Student: What is the target, and where does the binder sit?

Tutor: It is a nonstructural protein, possibly just one domain of it. The binder, a nanobody, covers a site made of helices, strands and loops. The structures and binding effects we discuss may be plausible, but all are computed rather than measured.

Student: Here is the target sequence: MKYNLYAIRDFKTTFMSPIIEQSNASAIRNFNHAYLNKDSVMHTHPEDFALYLIGTYNAETGEIIPCTVELIVSASDFTKGE

And the starting nanobody, numbered sequentially along its chain: QVQLVESGGGLVQAGGSLRLSCAASGSISRINIMGWYRQAPGKQRELVATITYKGVILYADSVKGRFTISRDNAKNTVYLQMNSLKPEDTAVYYCRHRNLIGYDYESYWGQGTQVTVSS

This is the structural model for those sequences.
Amino acid sequence: MKYNLYAIRDFKTTFMSPIIEQSNASAIRNFNHAYLNKDSVMHTHPEDFALYLIGTYNAETGEIIPCTVELIVSASDFTKGE
Amino acid sequence: QVQLVESGGGLVQAGGSLRLSCAASGSISRINIMGWYRQAPGKQRELVATITYKGVILYADSVKGRFTISRDNAKNTVYLQMNSLKPEDTAVYYCRHRNLIGYDYESYWGQGTQVTVSS
Repeated sequence: MKYNLYAIRDFKTTFMSPIIEQSNASAIRNFNHAYLNKDSVMHTHPEDFALYLIGTYNAETGEIIPCTVELIVSASDFTKGE
Repeated sequence: QVQLVESGGGLVQAGGSLRLSCAASGSISRINIMGWYRQAPGKQRELVATITYKGVILYADSVKGRFTISRDNAKNTVYLQMNSLKPEDTAVYYCRHRNLIGYDYESYWGQGTQVTVSS
């Protein structure tokens, strides 16, 4: 089974640790949930964070295949619908 | 349903400039990503640049500093200003519109416009 690899980028520092999700929808939902945490830096500074697709992970072989980095959504995109 | 109308391609000498436009119409979500991809003969389609509704931009390394993506949200239109064009920029350029519906993207492609850069 293959998973997608994502990373949140903090524009003030670097890409954060990669995360595994089955789909863009799951990754976006979890990213939105992290944004909705009112105690988080992502909530207070959404302009600094965005979610990127960075590759795939094959859970049967352990192989990681990088892709051309793709911008999926920014945290600022959520600010109008809190 | 989103419909895309592309314009601005053509033939230009190396070092020249072109500006591509792509206007989106139809059922457009507030959260959307517009951008440009290109495909040269015998090659895979590759990212050129994308821009979110809120203005977050991603460029391919090969075009950084030469190409500028922008958008006009009132017109649902994305632009690609291509400066310092090289023969290796020759390709069919495709507009892409990604609409976020819930947490799923619906993806739409333009018909493509040819850009040819002669030496």

How do they meet?

Tutor: The binder's CDR1 reaches target I72, D77 and F78. Its CDR2 lies across target F11, L71 and the stretch from S74 to T79. In CDR3, R96 and R98 form salt bridges with target E70, while L100, Y103 and Y105 gather around target I28.

Student: The first trial on the binder is R30W+K54N+L58D. What happens?

Tutor: It scores far below the start, with no reliable pose to inspect. Originally R30 hydrogen-bonds to the backbone of target D77, K54 to target T79, and L58 rests against target E70 and L71. Removing positive charges and adding an aspartate probably suits this acidic site poorly, but the swaps can't be separated.

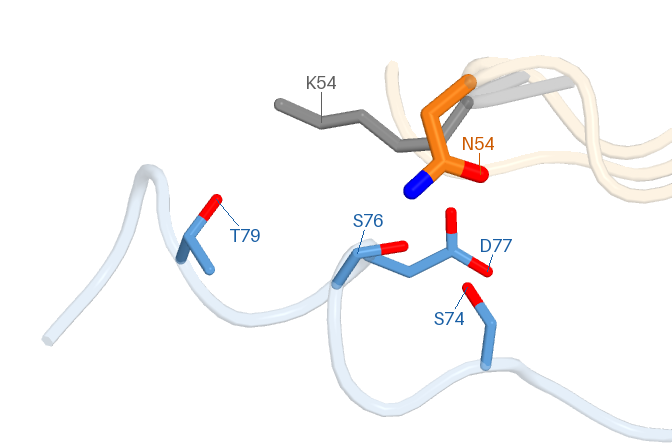
K54N, with the variant laid onto the earlier pose near target S76, D77 and T79; the old side chain is gray, the new one orange and the target's residues blue. These views use one predicted model apiece and draw its polar contacts as dashes; a bond that most other predictions lack is treated as absent in the text.

Student: What about Y105I, in CDR3?

Tutor: The modelled interaction is essentially unchanged, so the start remains the current lead. The tyrosine touches target I28 and I72 and hydrogen-bonds to the I72 backbone. Isoleucine keeps I28 and trades I72 for N24, suggesting that this bond is dispensable.

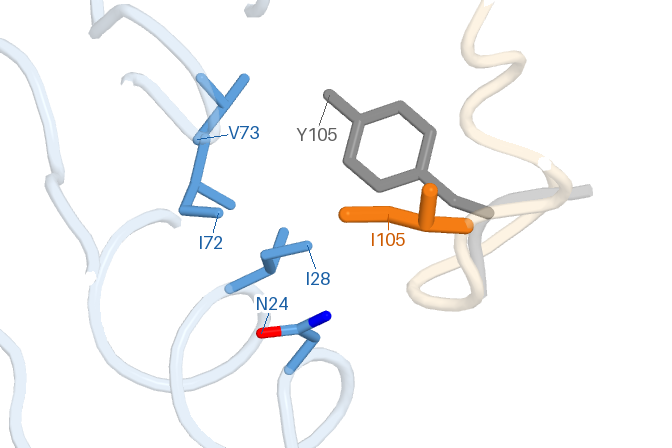
Y105I beside target N24, I28 and I72.

Student: And L58I+Y105W?

Tutor: That underperforms badly in silico, and no placement is trustworthy. Isoleucine branches closer to the backbone than the leucine lying against target L71, and tryptophan needs more room than tyrosine near target I28 and I72. Either might disturb the fit.

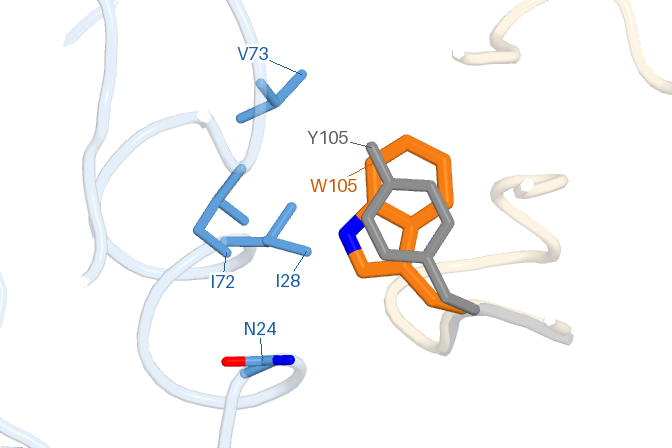
Y105W near target N24, I28 and I72.

Student: How does R30W+K54H+Y105I fare?

Tutor: It scores below the current lead. W30 lies against target D77, F78 and K80 but lacks the arginine's backbone bond. H54 hydrogen-bonds to target D77 instead of T79, and I105 sits as it does alone. Since Y105I is neutral by itself, I suspect the loss of positive side chains near D77.

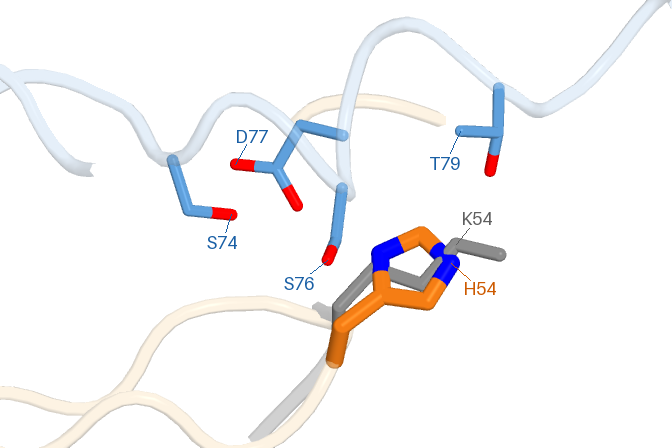
K54H among target S76, D77 and T79.

Student: Next comes V56T+L58Q, both in CDR2.

Tutor: The modelled interaction gets stronger, and this becomes the current lead. Threonine is shaped like valine, so it keeps the contacts with target F11, L71 and S74 while adding a hydrogen bond to S74. Glutamine still touches L71, and its amide bonds to the backbone of target V69 and L71. Binder K54 also gains a bond to the target T79 backbone. Both swaps seem to add polar partners with little sacrifice of packing, though this trial can't divide the credit.

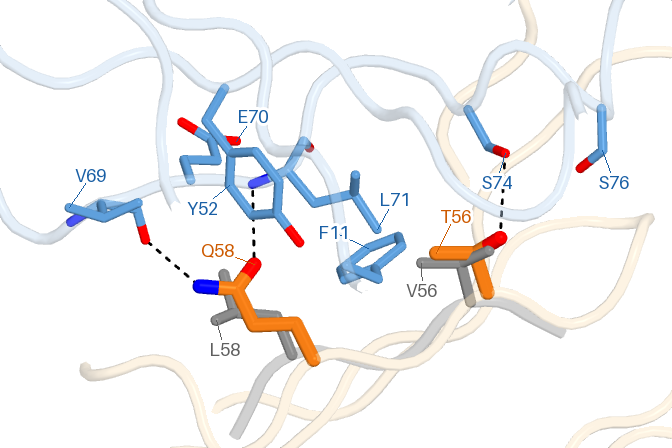
V56T+L58Q with target F11, V69, L71 and S74.

Student: Staying in CDR2, what does T52D+Y53K do?

Tutor: It underperforms the current lead in silico. T52 nestles against target L71 and D77. Aspartate keeps L71 and bonds to target S74, but brings its negative charge close to D77, a likely source of repulsion. Y53 only grazes D77, and K53 finds no lasting partner. Binder R30 and K54 also lose their bonds to the target T79 backbone.

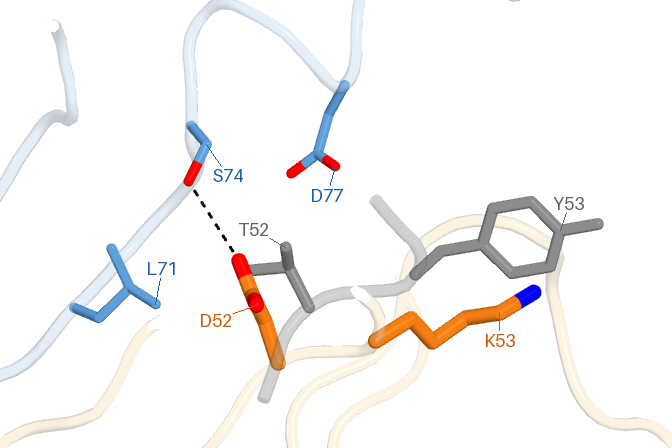
T52D+Y53K near target L71, S74 and D77.

Student: And R30E+T56S?

Tutor: The modelled interaction gets weaker. R30 bonds to the backbone of target D77 and T79, whereas glutamate makes no persistent contact. Serine retains the S74 hydrogen bond but, lacking threonine's methyl group, loses the packing against target F11 and L71. Either loss could matter.

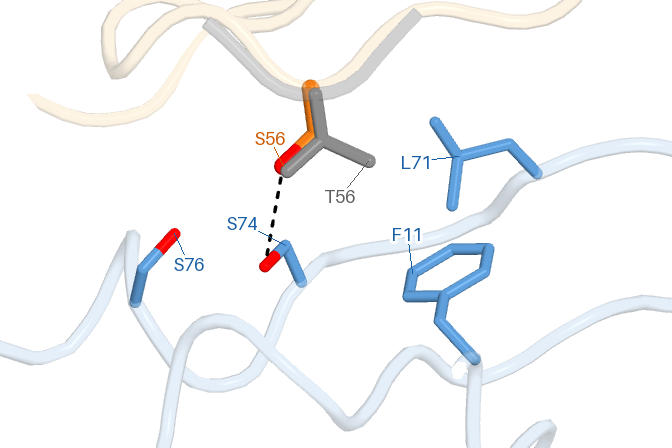
T56S with target F11, L71 and S74.

Student: What comes of L100F+Y103K in CDR3?

Tutor: This pair scores below the current lead. F100 keeps the leucine's contact with target I28 and adds A25. But Y103 lies along target A25, I28 and R29 and hydrogen-bonds to N32, while lysine merely brushes A25. Losing the ring's broad contact is the likelier cause, although neither swap is tested alone.

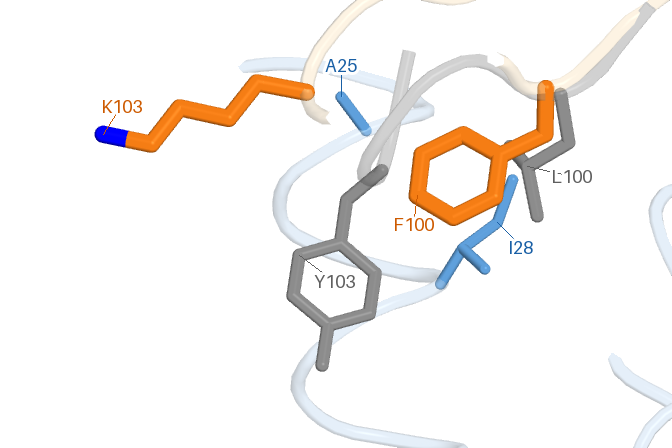
L100F+Y103K, with the old binder laid onto the new pose, beside target A25 and I28.

Student: What about M34R, in CDR1?

Tutor: It scores level with the current lead and is not kept. Neither methionine nor arginine holds a contact with the target. Binder I31 loses target F78 and binder K54 its bond to the T79 backbone, at no evident cost.

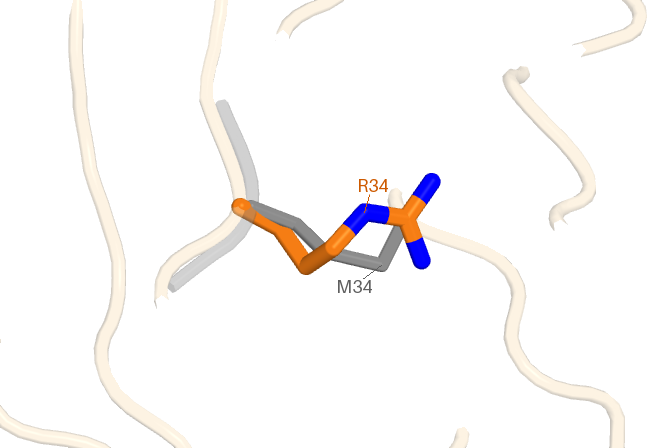
M34R, with no target residue close enough to be drawn.

Student: And R30Q+Y103R?

Tutor: The modelled interaction gets much weaker, and the pose is too uncertain to read. The swaps replace the arginine that bonds to target D77 and T79, and the ring lying against target I28. An arginine at 103 might also be repelled by target R29, but that is conjecture.

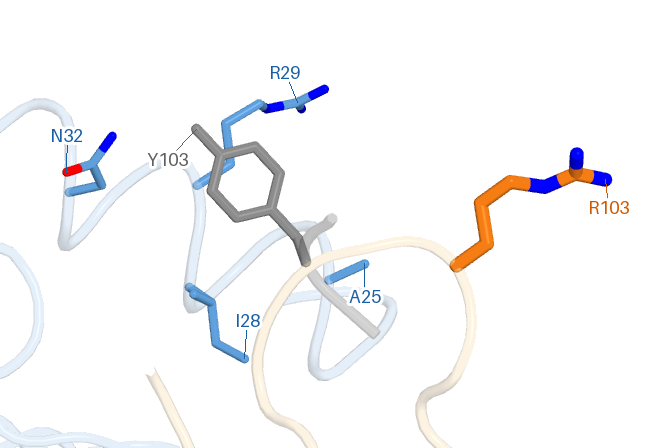
Y103R, with the variant laid onto the earlier pose, near target I28, R29 and N32.

Student: What does T56M do by itself?

Tutor: It falls far below the current lead in silico. Methionine still touches target F11, L71 and S74 and even reaches A50, but the hydrogen bond to S74 is gone. Valine lacks that bond too, so size may be the greater problem. Far away, binder Y103 loses target A25 and I28, as though the longer side chain shifts the whole nanobody.

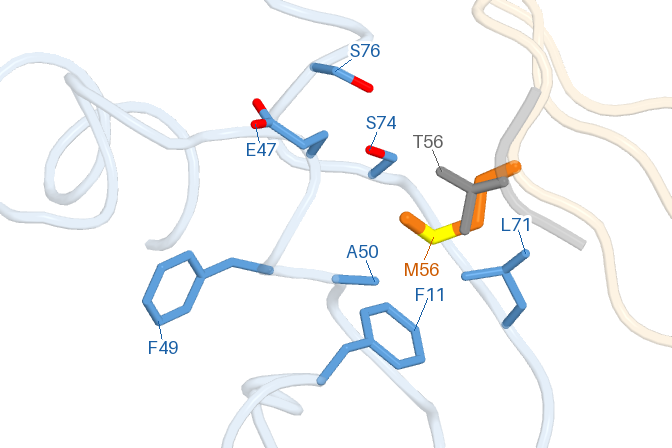
T56M among target F11, A50, L71 and S74.

Student: And T50I, also in CDR2?

Tutor: It outperforms the current lead in silico and takes its place. Threonine hardly reaches target L71, while isoleucine settles against it, plausibly filling a gap with hydrophobic surface. The binder's framework joins in too, with Y37 hydrogen-bonding to target E70 and L47 touching it.

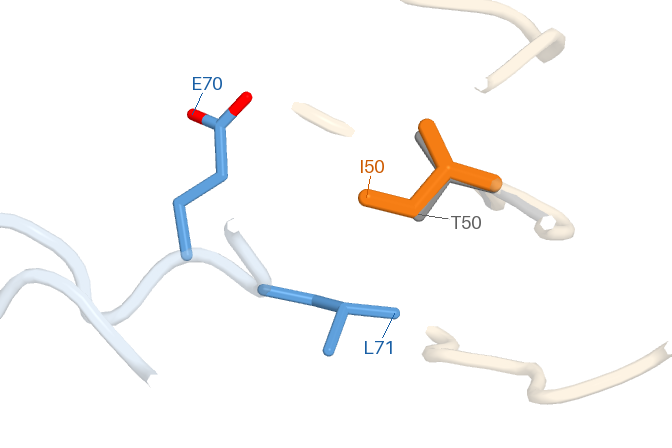
T50I beside target E70 and L71.

Student: What if Q58L restores the original leucine?

Tutor: The modelled interaction weakens sharply. Leucine touches target E70 and L71 but can't replace the amide's bonds to the V69 and L71 backbone. Target E70 also loses its contacts with binder Y37 and L47 and its salt bridge with R96. This swap stands alone, so Q58 matters in this design, perhaps by holding the binder in register along the strand.

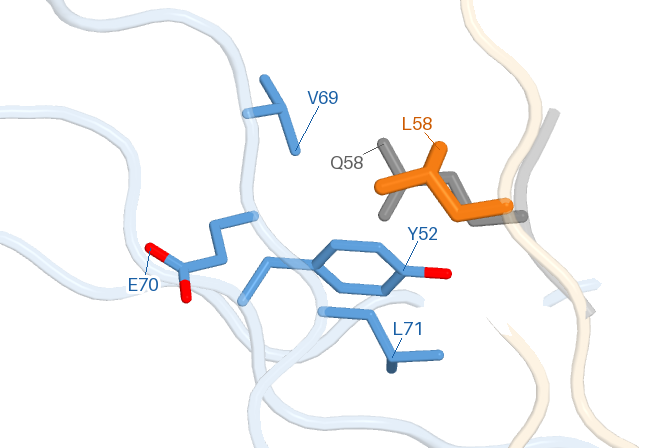
Q58L with target V69, E70 and L71.

Student: How about M34R+Y53V+Y105I?

Tutor: The combination scores above the current lead and replaces it. V53 sits against target D77, where tyrosine only skims D77 and E82. I105 again exchanges target I72 for N24 while keeping I28, and R34 stays out of contact. Binder K54 gains a bond to the target S76 backbone, while R30 loses its bond to D77. M34R and Y105I are each neutral in earlier designs, which makes Y53V a tempting explanation, but nothing isolates it.

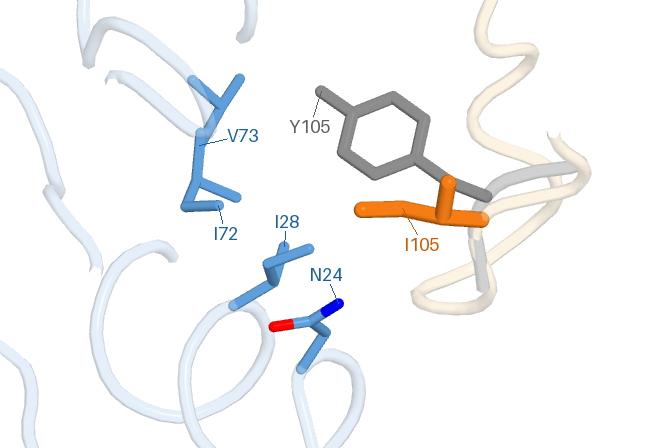
Y105I near target N24, I28 and I72.

Student: What happens with I50K+T56H+Y103R?

Tutor: It underperforms by a wide margin in silico and yields no dependable pose. Lysine puts a charge where I50 meets target L71 and E70, histidine brings bulk where T56 fits beside F11 and S74, and arginine replaces the ring against I28. Any of these could be responsible.

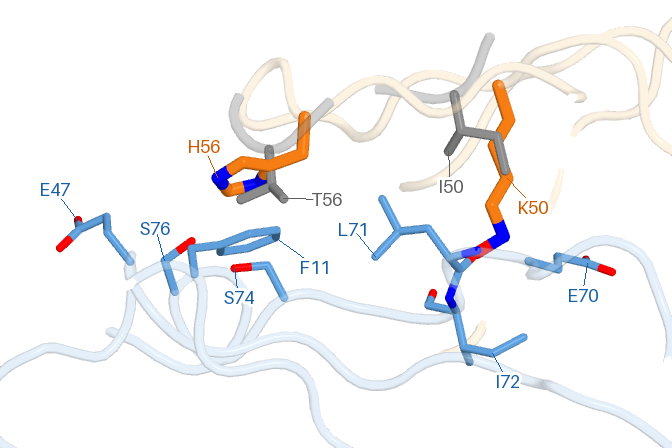
I50K+T56H with target F11, E70, L71 and S74.

Student: And R30G+R98H+Y103G?

Tutor: That scores far below the current lead. The glycines give up R30's bond to the target T79 backbone and Y103's contacts from target A25 to N32. H98 just grazes target N24, without the arginine's salt bridge to E70 or its bond to the L71 backbone. Binder I105 also loses N24 and I28. With so much removed together, no single swap can be blamed.

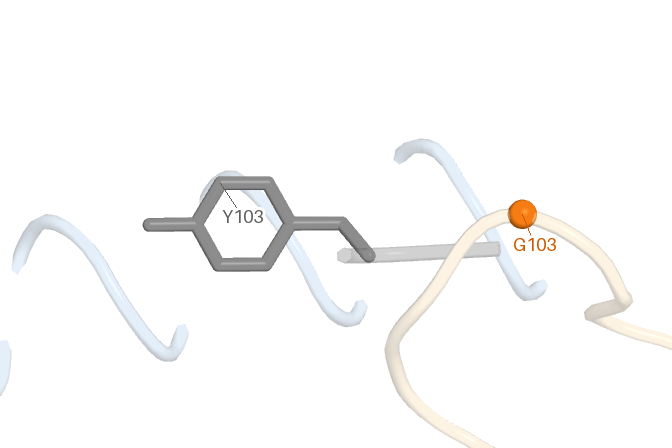
Y103G, with the old binder laid onto the new pose and no target residue close enough to be drawn.

Student: Which design is best overall?

Tutor: The one carrying M34R+T50I+Y53V+V56T+L58Q+Y105I. It scores far above the start, and its interface is predicted with confidence.

Its sequence is: QVQLVESGGGLVQAGGSLRLSCAASGSISRINIRGWYRQAPGKQRELVAIITVKGTIQYADSVKGRFTISRDNAKNTVYLQMNSLKPEDTAVYYCRHRNLIGYDIESYWGQGTQVTVSS

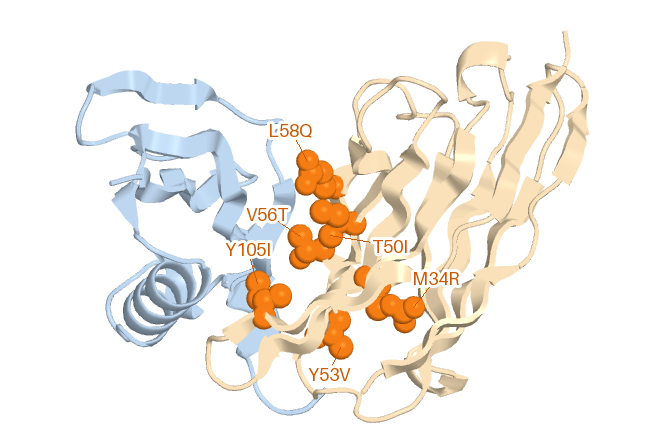
The whole final complex, target pale blue and binder pale orange, with side chains that differ from the start as orange spheres.

Student: So what does this target want from a binder?

Tutor: The predictions favor a close fit around target L71, with hydrophobic isoleucine at binder position 50, compact threonine at 56 bonding to target S74, and glutamine at 58 bonding to the target backbone. Single swaps at those positions give the firmest evidence.

Around that core, they favor keeping binder R96 and R98 opposite target E70, R30 and K54 by the target's D77 to T79 stretch, and Y103 against the helix bearing I28 and N32, though the support comes from contacts and combined swaps. Valine appears to suit binder position 53, position 105 accepts tyrosine or isoleucine, and 34 tolerates arginine. The changes to avoid, going by the predictions, are a bulky side chain at 56, loss of the amide at 58, and probably acidic residues near target D77 or a positive charge in place of the ring at 103.